Designing a minibinder against a bacterial host attachment protein

A tryptophan on a β-strand is the landmark of this site on a bacterial host attachment protein. Beside it runs another strand with accessible backbone, bordered by loops and helices carrying nonpolar side chains.

Target sequence: MKKEVGLWIDHRKAVIVTIENEVEEIQEIKSNMEKRVRYSSGSRSNSINSSQGSTAEDMRDRKFDNQLGQFYKEIISLIRDADSIWIFGPGEAKGEILNSLKNENLAGLVVGVETVDKMTDRQISAKIRDHYLS

Starting binder, 91 residues: SEEEREAFRNNPKFRHVRWNLNRVKRFAGENDPELVELADELIAADTKAEAREVGERLLAAFRERKKGASGKAREKIQDFIAIIELYLANL

Every structure and outcome here is computed, and nothing is measured. Initially, the binder's helix 2 lies against target Trp86, Val111 and His131, while helix 5 follows target Gly112 to Thr115 and reaches Leu98. Each step alters the working design, meaning the best so far.

Step 1. After proline 12 to alanine and histidine 16 to isoleucine, predicted affinity is lower. On helix 2, Pro12 only grazes target Lys2, but His16 rests against target Val111, His131 and Tyr132 and hydrogen-bonds to His131. The variant has no reliable pose, so blaming the lost histidine is only an inference.

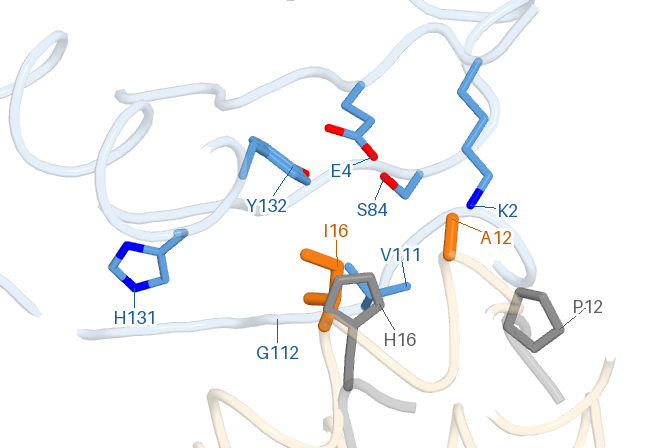
Histidine 16 to isoleucine and proline 12 to alanine (old side chains gray, new orange), with target Lys2, Val111, His131 and Tyr132 in blue. Dashes in these pictures mark polar contacts in a single prediction; the text counts only contacts that most of the models share.

Step 2. Computationally, the binder carrying arginine 15 to tryptophan and asparagine 20 to alanine binds far less favorably than the working design. Arg15 forms a salt bridge with target Glu4, and Asn20 hydrogen-bonds to the backbone of target Val111. Neither replacement offers the same chemistry, though the variant's placement is too uncertain to interpret.

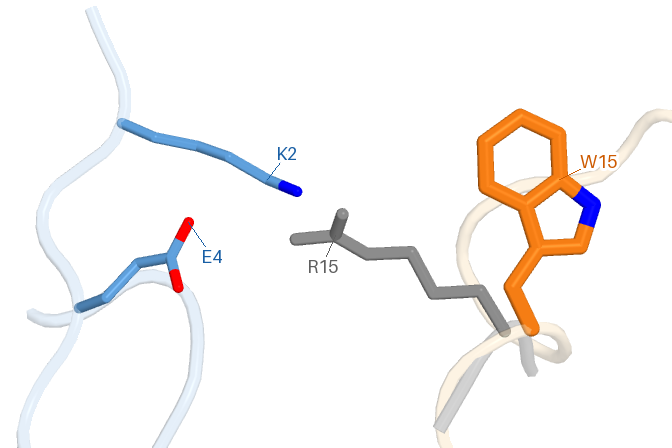
Arginine 15 to tryptophan, overlaid on the earlier pose, near target Lys2 and Glu4.

Step 3. For lysine 13 to arginine with lysine 76 to histidine, the predicted verdict is favorable. Lys13 has no steady partner, whereas Arg13 hydrogen-bonds to the backbone of target Gly108. On helix 5, His76 packs against target Thr115, which the lysine only brushes, and binder Asn20 now also meets target Trp86. Either substitution could be responsible, and both are carried forward.

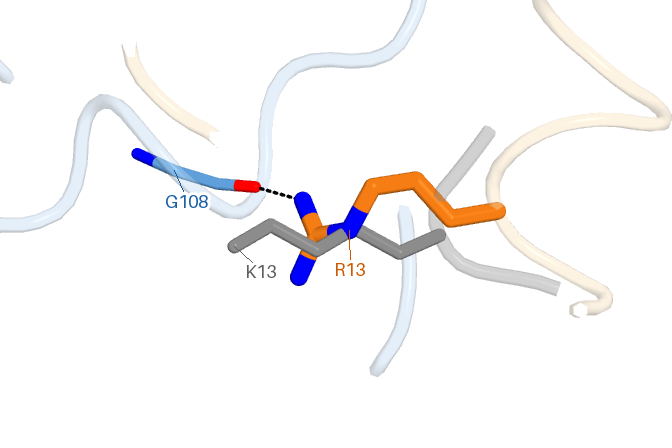
Lysine 13 to arginine beside target Gly108.

Step 4. The modelled effect of arginine 13 to tyrosine and asparagine 20 to glutamine on target engagement is about neutral. Tyr13 covers target Gly108 and Val111 and bonds to the Val110 backbone, while binder Val17 reaches target Val111. Gln20 touches target Trp86 and Gly112 but lacks asparagine's backbone bond. Gains and losses may cancel, and neither substitution is kept.

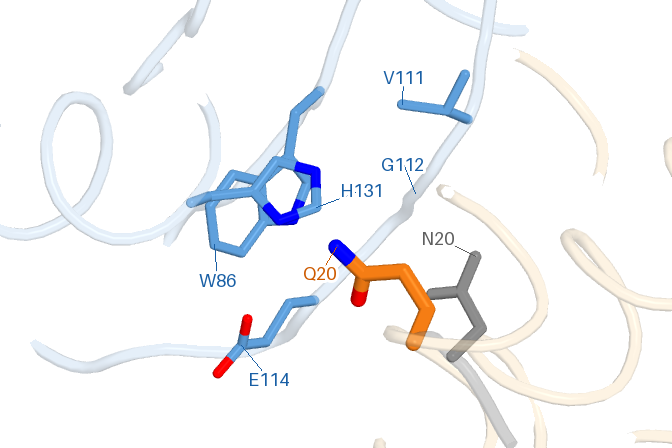
Asparagine 20 to glutamine among target Trp86, Val111 and Gly112.

Step 5. Versus the working design, the variant with asparagine 20 to phenylalanine and aspartate 79 to leucine is predicted to be much the weaker binder. Asp79, on helix 5, lies over target Val113 and Glu114 and hydrogen-bonds to both backbone and side chain of Thr115. No trustworthy pose emerges, plausibly because nonpolar side chains cannot supply the hydrogen bonds at either position.

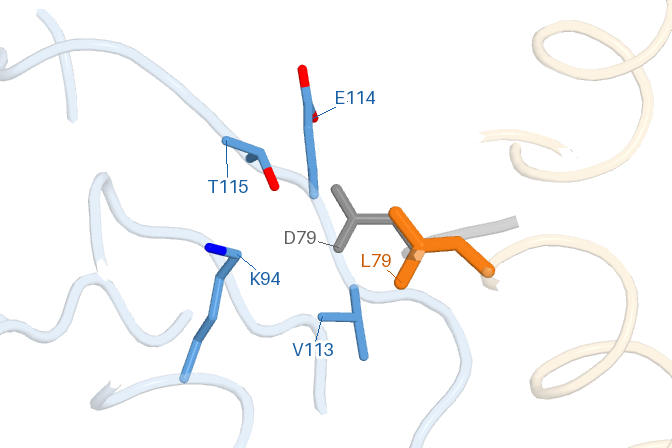
Aspartate 79 to leucine near target Lys94, Val113, Glu114 and Thr115.

Step 6. After proline 12 to glutamine and aspartate 79 to asparagine, computed affinity is lower. Gln12 finds no steady partner. Asn79 keeps the bond to the side chain of target Thr115 but loses the one to its backbone. Binder Arg23 also loses its backbone bond to target Val113, and binder His76 its packing. Since asparagine nearly matches aspartate in shape, the carboxylate itself may matter.

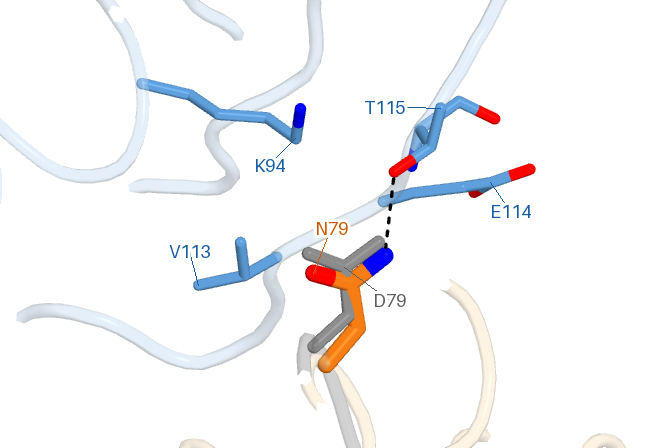
Aspartate 79 to asparagine with target Lys94, Val113 and Thr115.

Step 7. Computationally, the binder carrying lysine 72 to serine, glutamate 75 to lysine and aspartate 79 to tryptophan compares very unfavorably with the working design. These helix 5 substitutions remove Lys72's salt bridge to target Asp117, reverse a charge beside target Thr115, and put a bulky ring where the carboxylate bonds. The variant cannot be placed reliably, and any of the three could contribute.

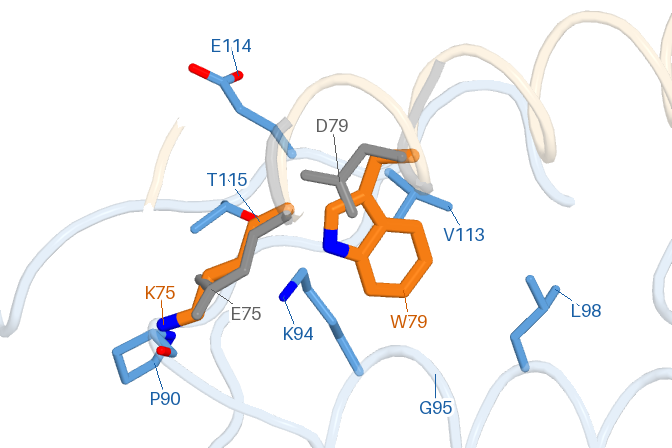
Aspartate 79 to tryptophan and glutamate 75 to lysine, overlaid on the earlier pose, near target Pro90, Lys94 and Thr115.

Step 8. For arginine 23 to glutamine, isoleucine 83 to methionine and leucine 86 to isoleucine, the predicted verdict is strongly unfavorable. Arg23 bonds to the backbone of target Val113 and pairs with Glu114, whereas Gln23 holds nothing steadily. Binder Asn20 also slips off target Trp86. Binder Met83 and Ile86 extend their packing, and binder Glu85 gains a salt bridge to target Lys102, so the lost arginine is the likeliest cause.

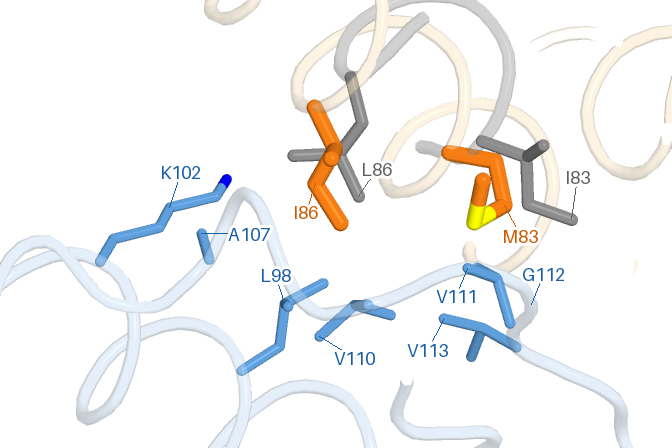
Leucine 86 to isoleucine and isoleucine 83 to methionine, with target Leu98, Ala107 and Val110 to Val113.

Step 9. Arginine 13 to histidine, arginine 15 to methionine and arginine 23 to tyrosine together reduce modelled target engagement. His13 keeps the bond to target Gly108 and adds packing, and Tyr23 leans on target Trp86 and Glu114. However, the salt bridges to target Glu4 and Glu114 disappear, as does the Val113 backbone bond. The new contacts apparently do not repay those polar losses.

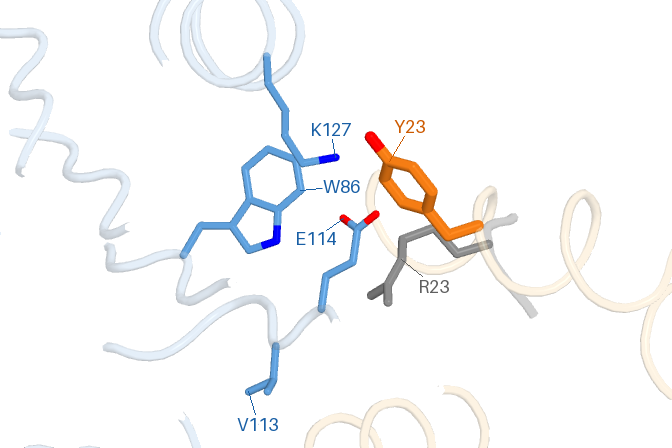
Arginine 23 to tyrosine near target Trp86, Val113 and Glu114.

Step 10. The variant with arginine 13 to lysine, arginine 15 to methionine and alanine 82 to proline is expected to be far weaker than the working design. It gives up the arginines that engage target Gly108 and Glu4. Ala82 only skims target Leu98, but proline lacks a backbone amide hydrogen and could distort helix 5. No dependable pose is available to check this.

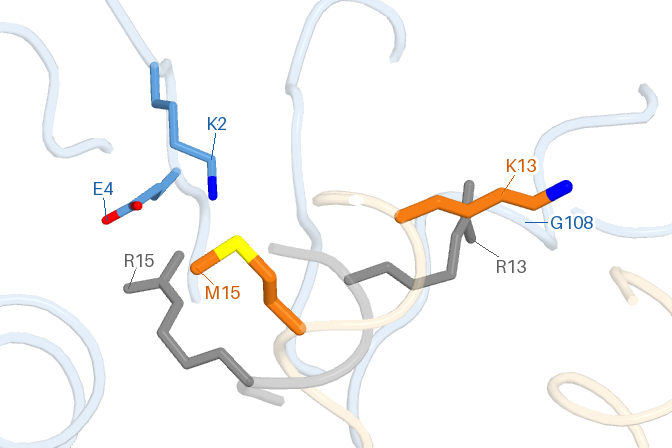
Arginine 15 to methionine and arginine 13 to lysine, with target Lys2, Glu4 and Gly108.

Step 11. After asparagine 90 to tyrosine, predicted affinity is higher. Near the end of helix 5, Asn90 hardly reaches target Gly108, while Tyr90 lies against Ala107 and Gly108 and hydrogen-bonds to the latter's backbone. Such small target residues probably leave room for a flat ring to approach closely. This substitution earns the credit alone and is kept.

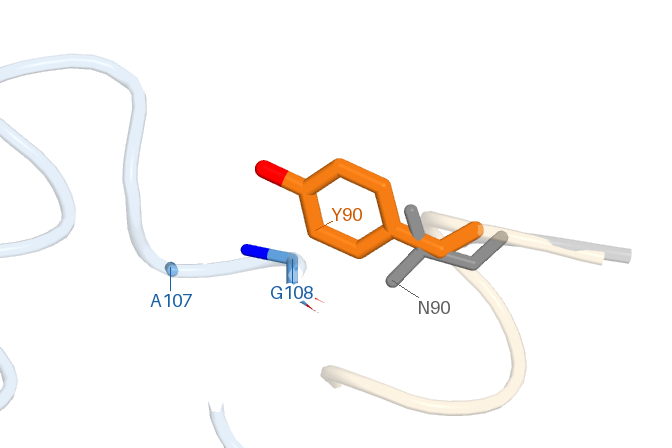
Asparagine 90 to tyrosine beside target Ala107 and Gly108.

Step 12. Computationally, the binder carrying valine 17 to leucine and lysine 72 to arginine binds more favorably, and both substitutions are kept. Neither residue at binder position 17 steadily touches the target. Arg72 retains the salt bridge to target Asp117, while packing on target Thr115 passes to binder Asp79. Binder Arg13 and His16 actually lose their hydrogen bonds, so the contacts do not explain the gain.

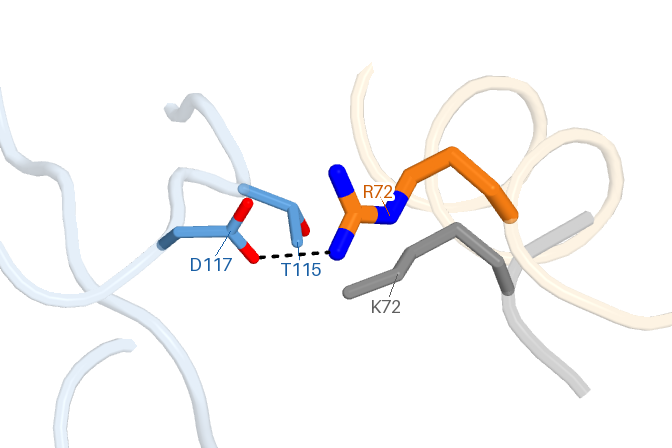
Lysine 72 to arginine near target Thr115 and Asp117.

Step 13. For histidine 16 to isoleucine, arginine 72 to lysine and histidine 76 to leucine, the computed verdict is very unfavorable. His16 sits against target Val111 and Tyr132, Arg72 pairs with target Asp117, and His76 now only brushes target Thr115. As in step 1, a variant containing Ile16 has no reliable pose, which suggests, without isolating the cause, that this spot prefers histidine's flat ring.

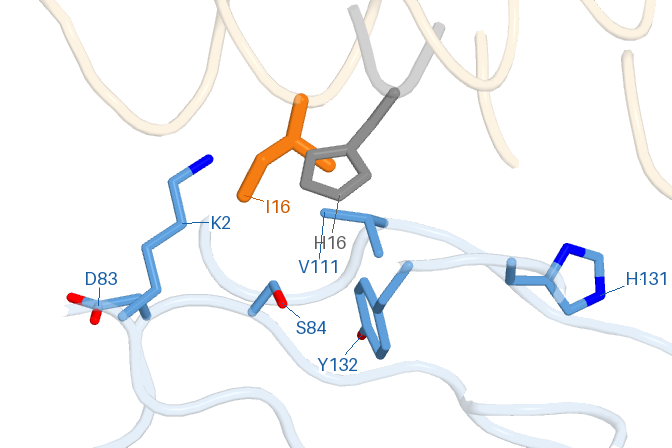
Histidine 16 to isoleucine among target Val111, His131 and Tyr132.

Step 14. Leucine 86 to valine leaves modelled target engagement comparable to the working design. The shorter side chain still meets target Leu98 and Ala107 but loses Val110, and binder His16 comes away from target Tyr132. This nonpolar patch seems tolerant of a smaller aliphatic residue. Leucine stays.

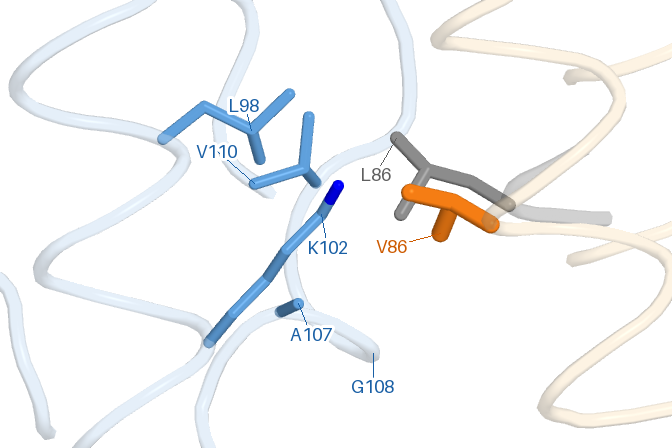
Leucine 86 to valine with target Leu98, Ala107 and Val110.

Step 15. Versus the working design, the variant with aspartate 79 to glutamate and isoleucine 83 to valine is predicted to bind far more weakly. Glu79 keeps all the aspartate's contacts, while Val83 retains target Gly112 but loses Val113. Binder Glu75 leaves target Thr115, and binder Leu86 leaves target Leu98. Lengthening one side chain while shortening its neighbor may unseat helix 5, though the contacts only partly explain so large a drop.

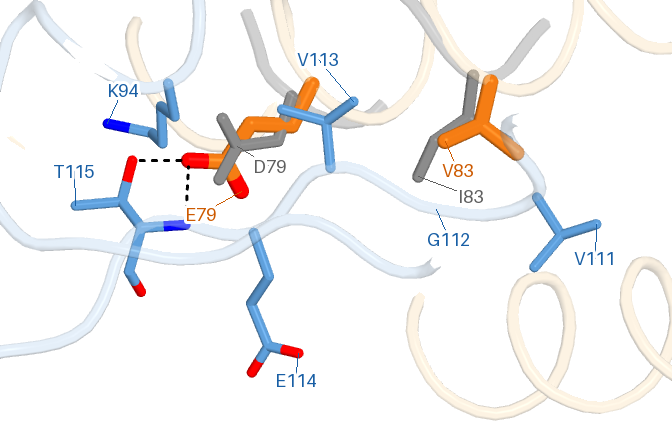
Aspartate 79 to glutamate and isoleucine 83 to valine along target Gly112 to Thr115.

Step 16. After tryptophan 19 to lysine, glutamate 75 to glutamine and leucine 86 to isoleucine, predicted affinity is higher. Lys19 trades the ring's packing on target Trp86 and His131 for a bond to the His131 backbone. Gln75 stays against target Thr115 and adds a bond to the Pro90 backbone. Binder Ile86 keeps target Leu98 and Val110 but loses Ala107, and binder Asp79 regains a salt bridge with target Lys94 seen at the start. The added polar contacts may account for the gain, and all three substitutions are kept.

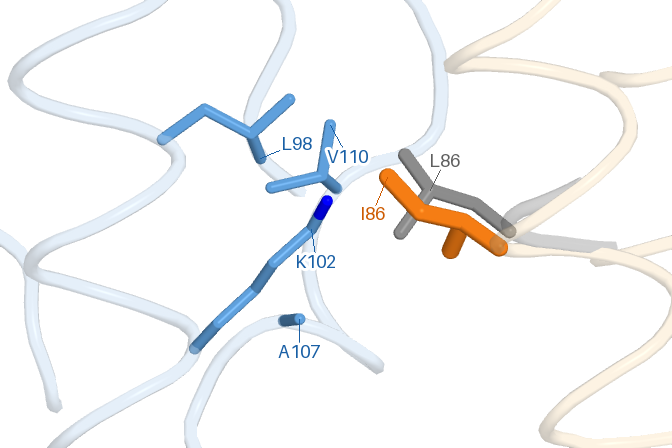
Leucine 86 to isoleucine near target Leu98, Ala107 and Val110.

Step 17. Computationally, the binder carrying asparagine 20 to aspartate binds less favorably than the working design. Asn20 touches target Trp86 and bonds to the Val111 backbone, whereas Asp20 merely grazes target Val111 and Gly112. The amide probably donates its hydrogen bond to a carbonyl, which a carboxylate cannot do. Binder Arg13 recovers its bond to target Gly108, apparently without making up the difference.

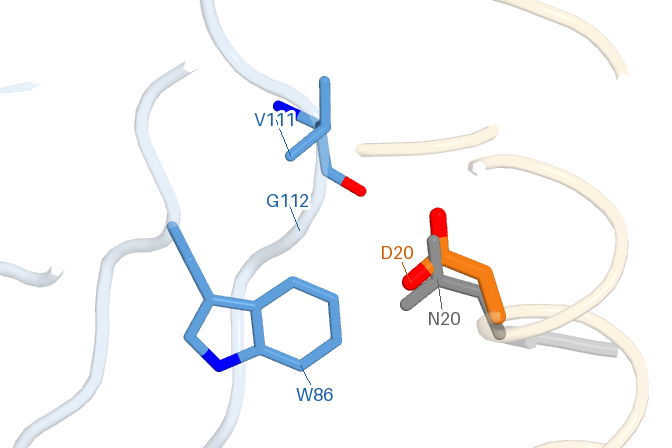
Asparagine 20 to aspartate beside target Trp86, Val111 and Gly112.

The best design overall comes from step 16. It has a confidently modelled interface and is predicted to bind far better than the start, from which it differs by Arg13, Leu17, Lys19, Arg72, Gln75, His76, Ile86 and Tyr90.

Final sequence: SEEEREAFRNNPRFRHLRKNLNRVKRFAGENDPELVELADELIAADTKAEAREVGERLLAAFRERKKGASGRARQHIQDFIAIIEIYLAYL

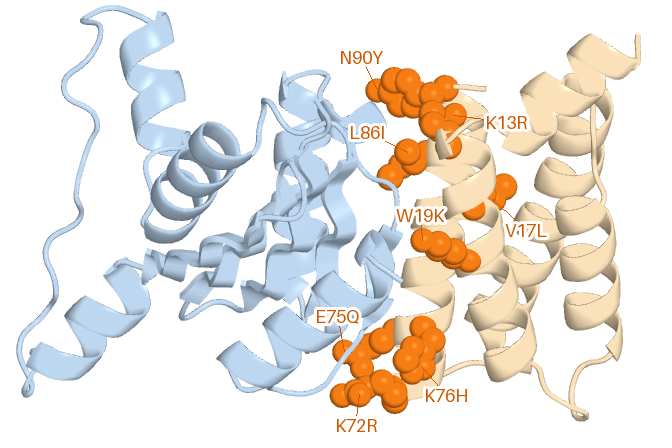
The whole final complex, with the target pale blue, the binder pale orange and the substituted side chains as orange spheres.

The predictions favor a binder whose side chains hydrogen-bond to the target's backbone from Val111 to Thr115. That means a short amide at binder position 20, an arginine at 23 that also pairs with target Glu114, and an aspartate at 79 between target Thr115 and Lys94. For packing, they favor histidine at binder position 16, isoleucine at 83, an aliphatic residue at 86, where size seems flexible, and tyrosine at 90. A positive residue at binder position 72 suits target Asp117, and Lys19 and Gln75 add further backbone bonds, although these three were only tested in combinations.

The models disfavor a charge swap from amide to acid at binder position 20, and every tested combination that replaces binder His16, Arg23, Asp79 or Ile83. Combinations that remove binder Arg15 or put proline inside helix 5 also fare poorly. Above all, they argue against giving up the hydrogen bonds along the target strand in exchange for extra nonpolar bulk.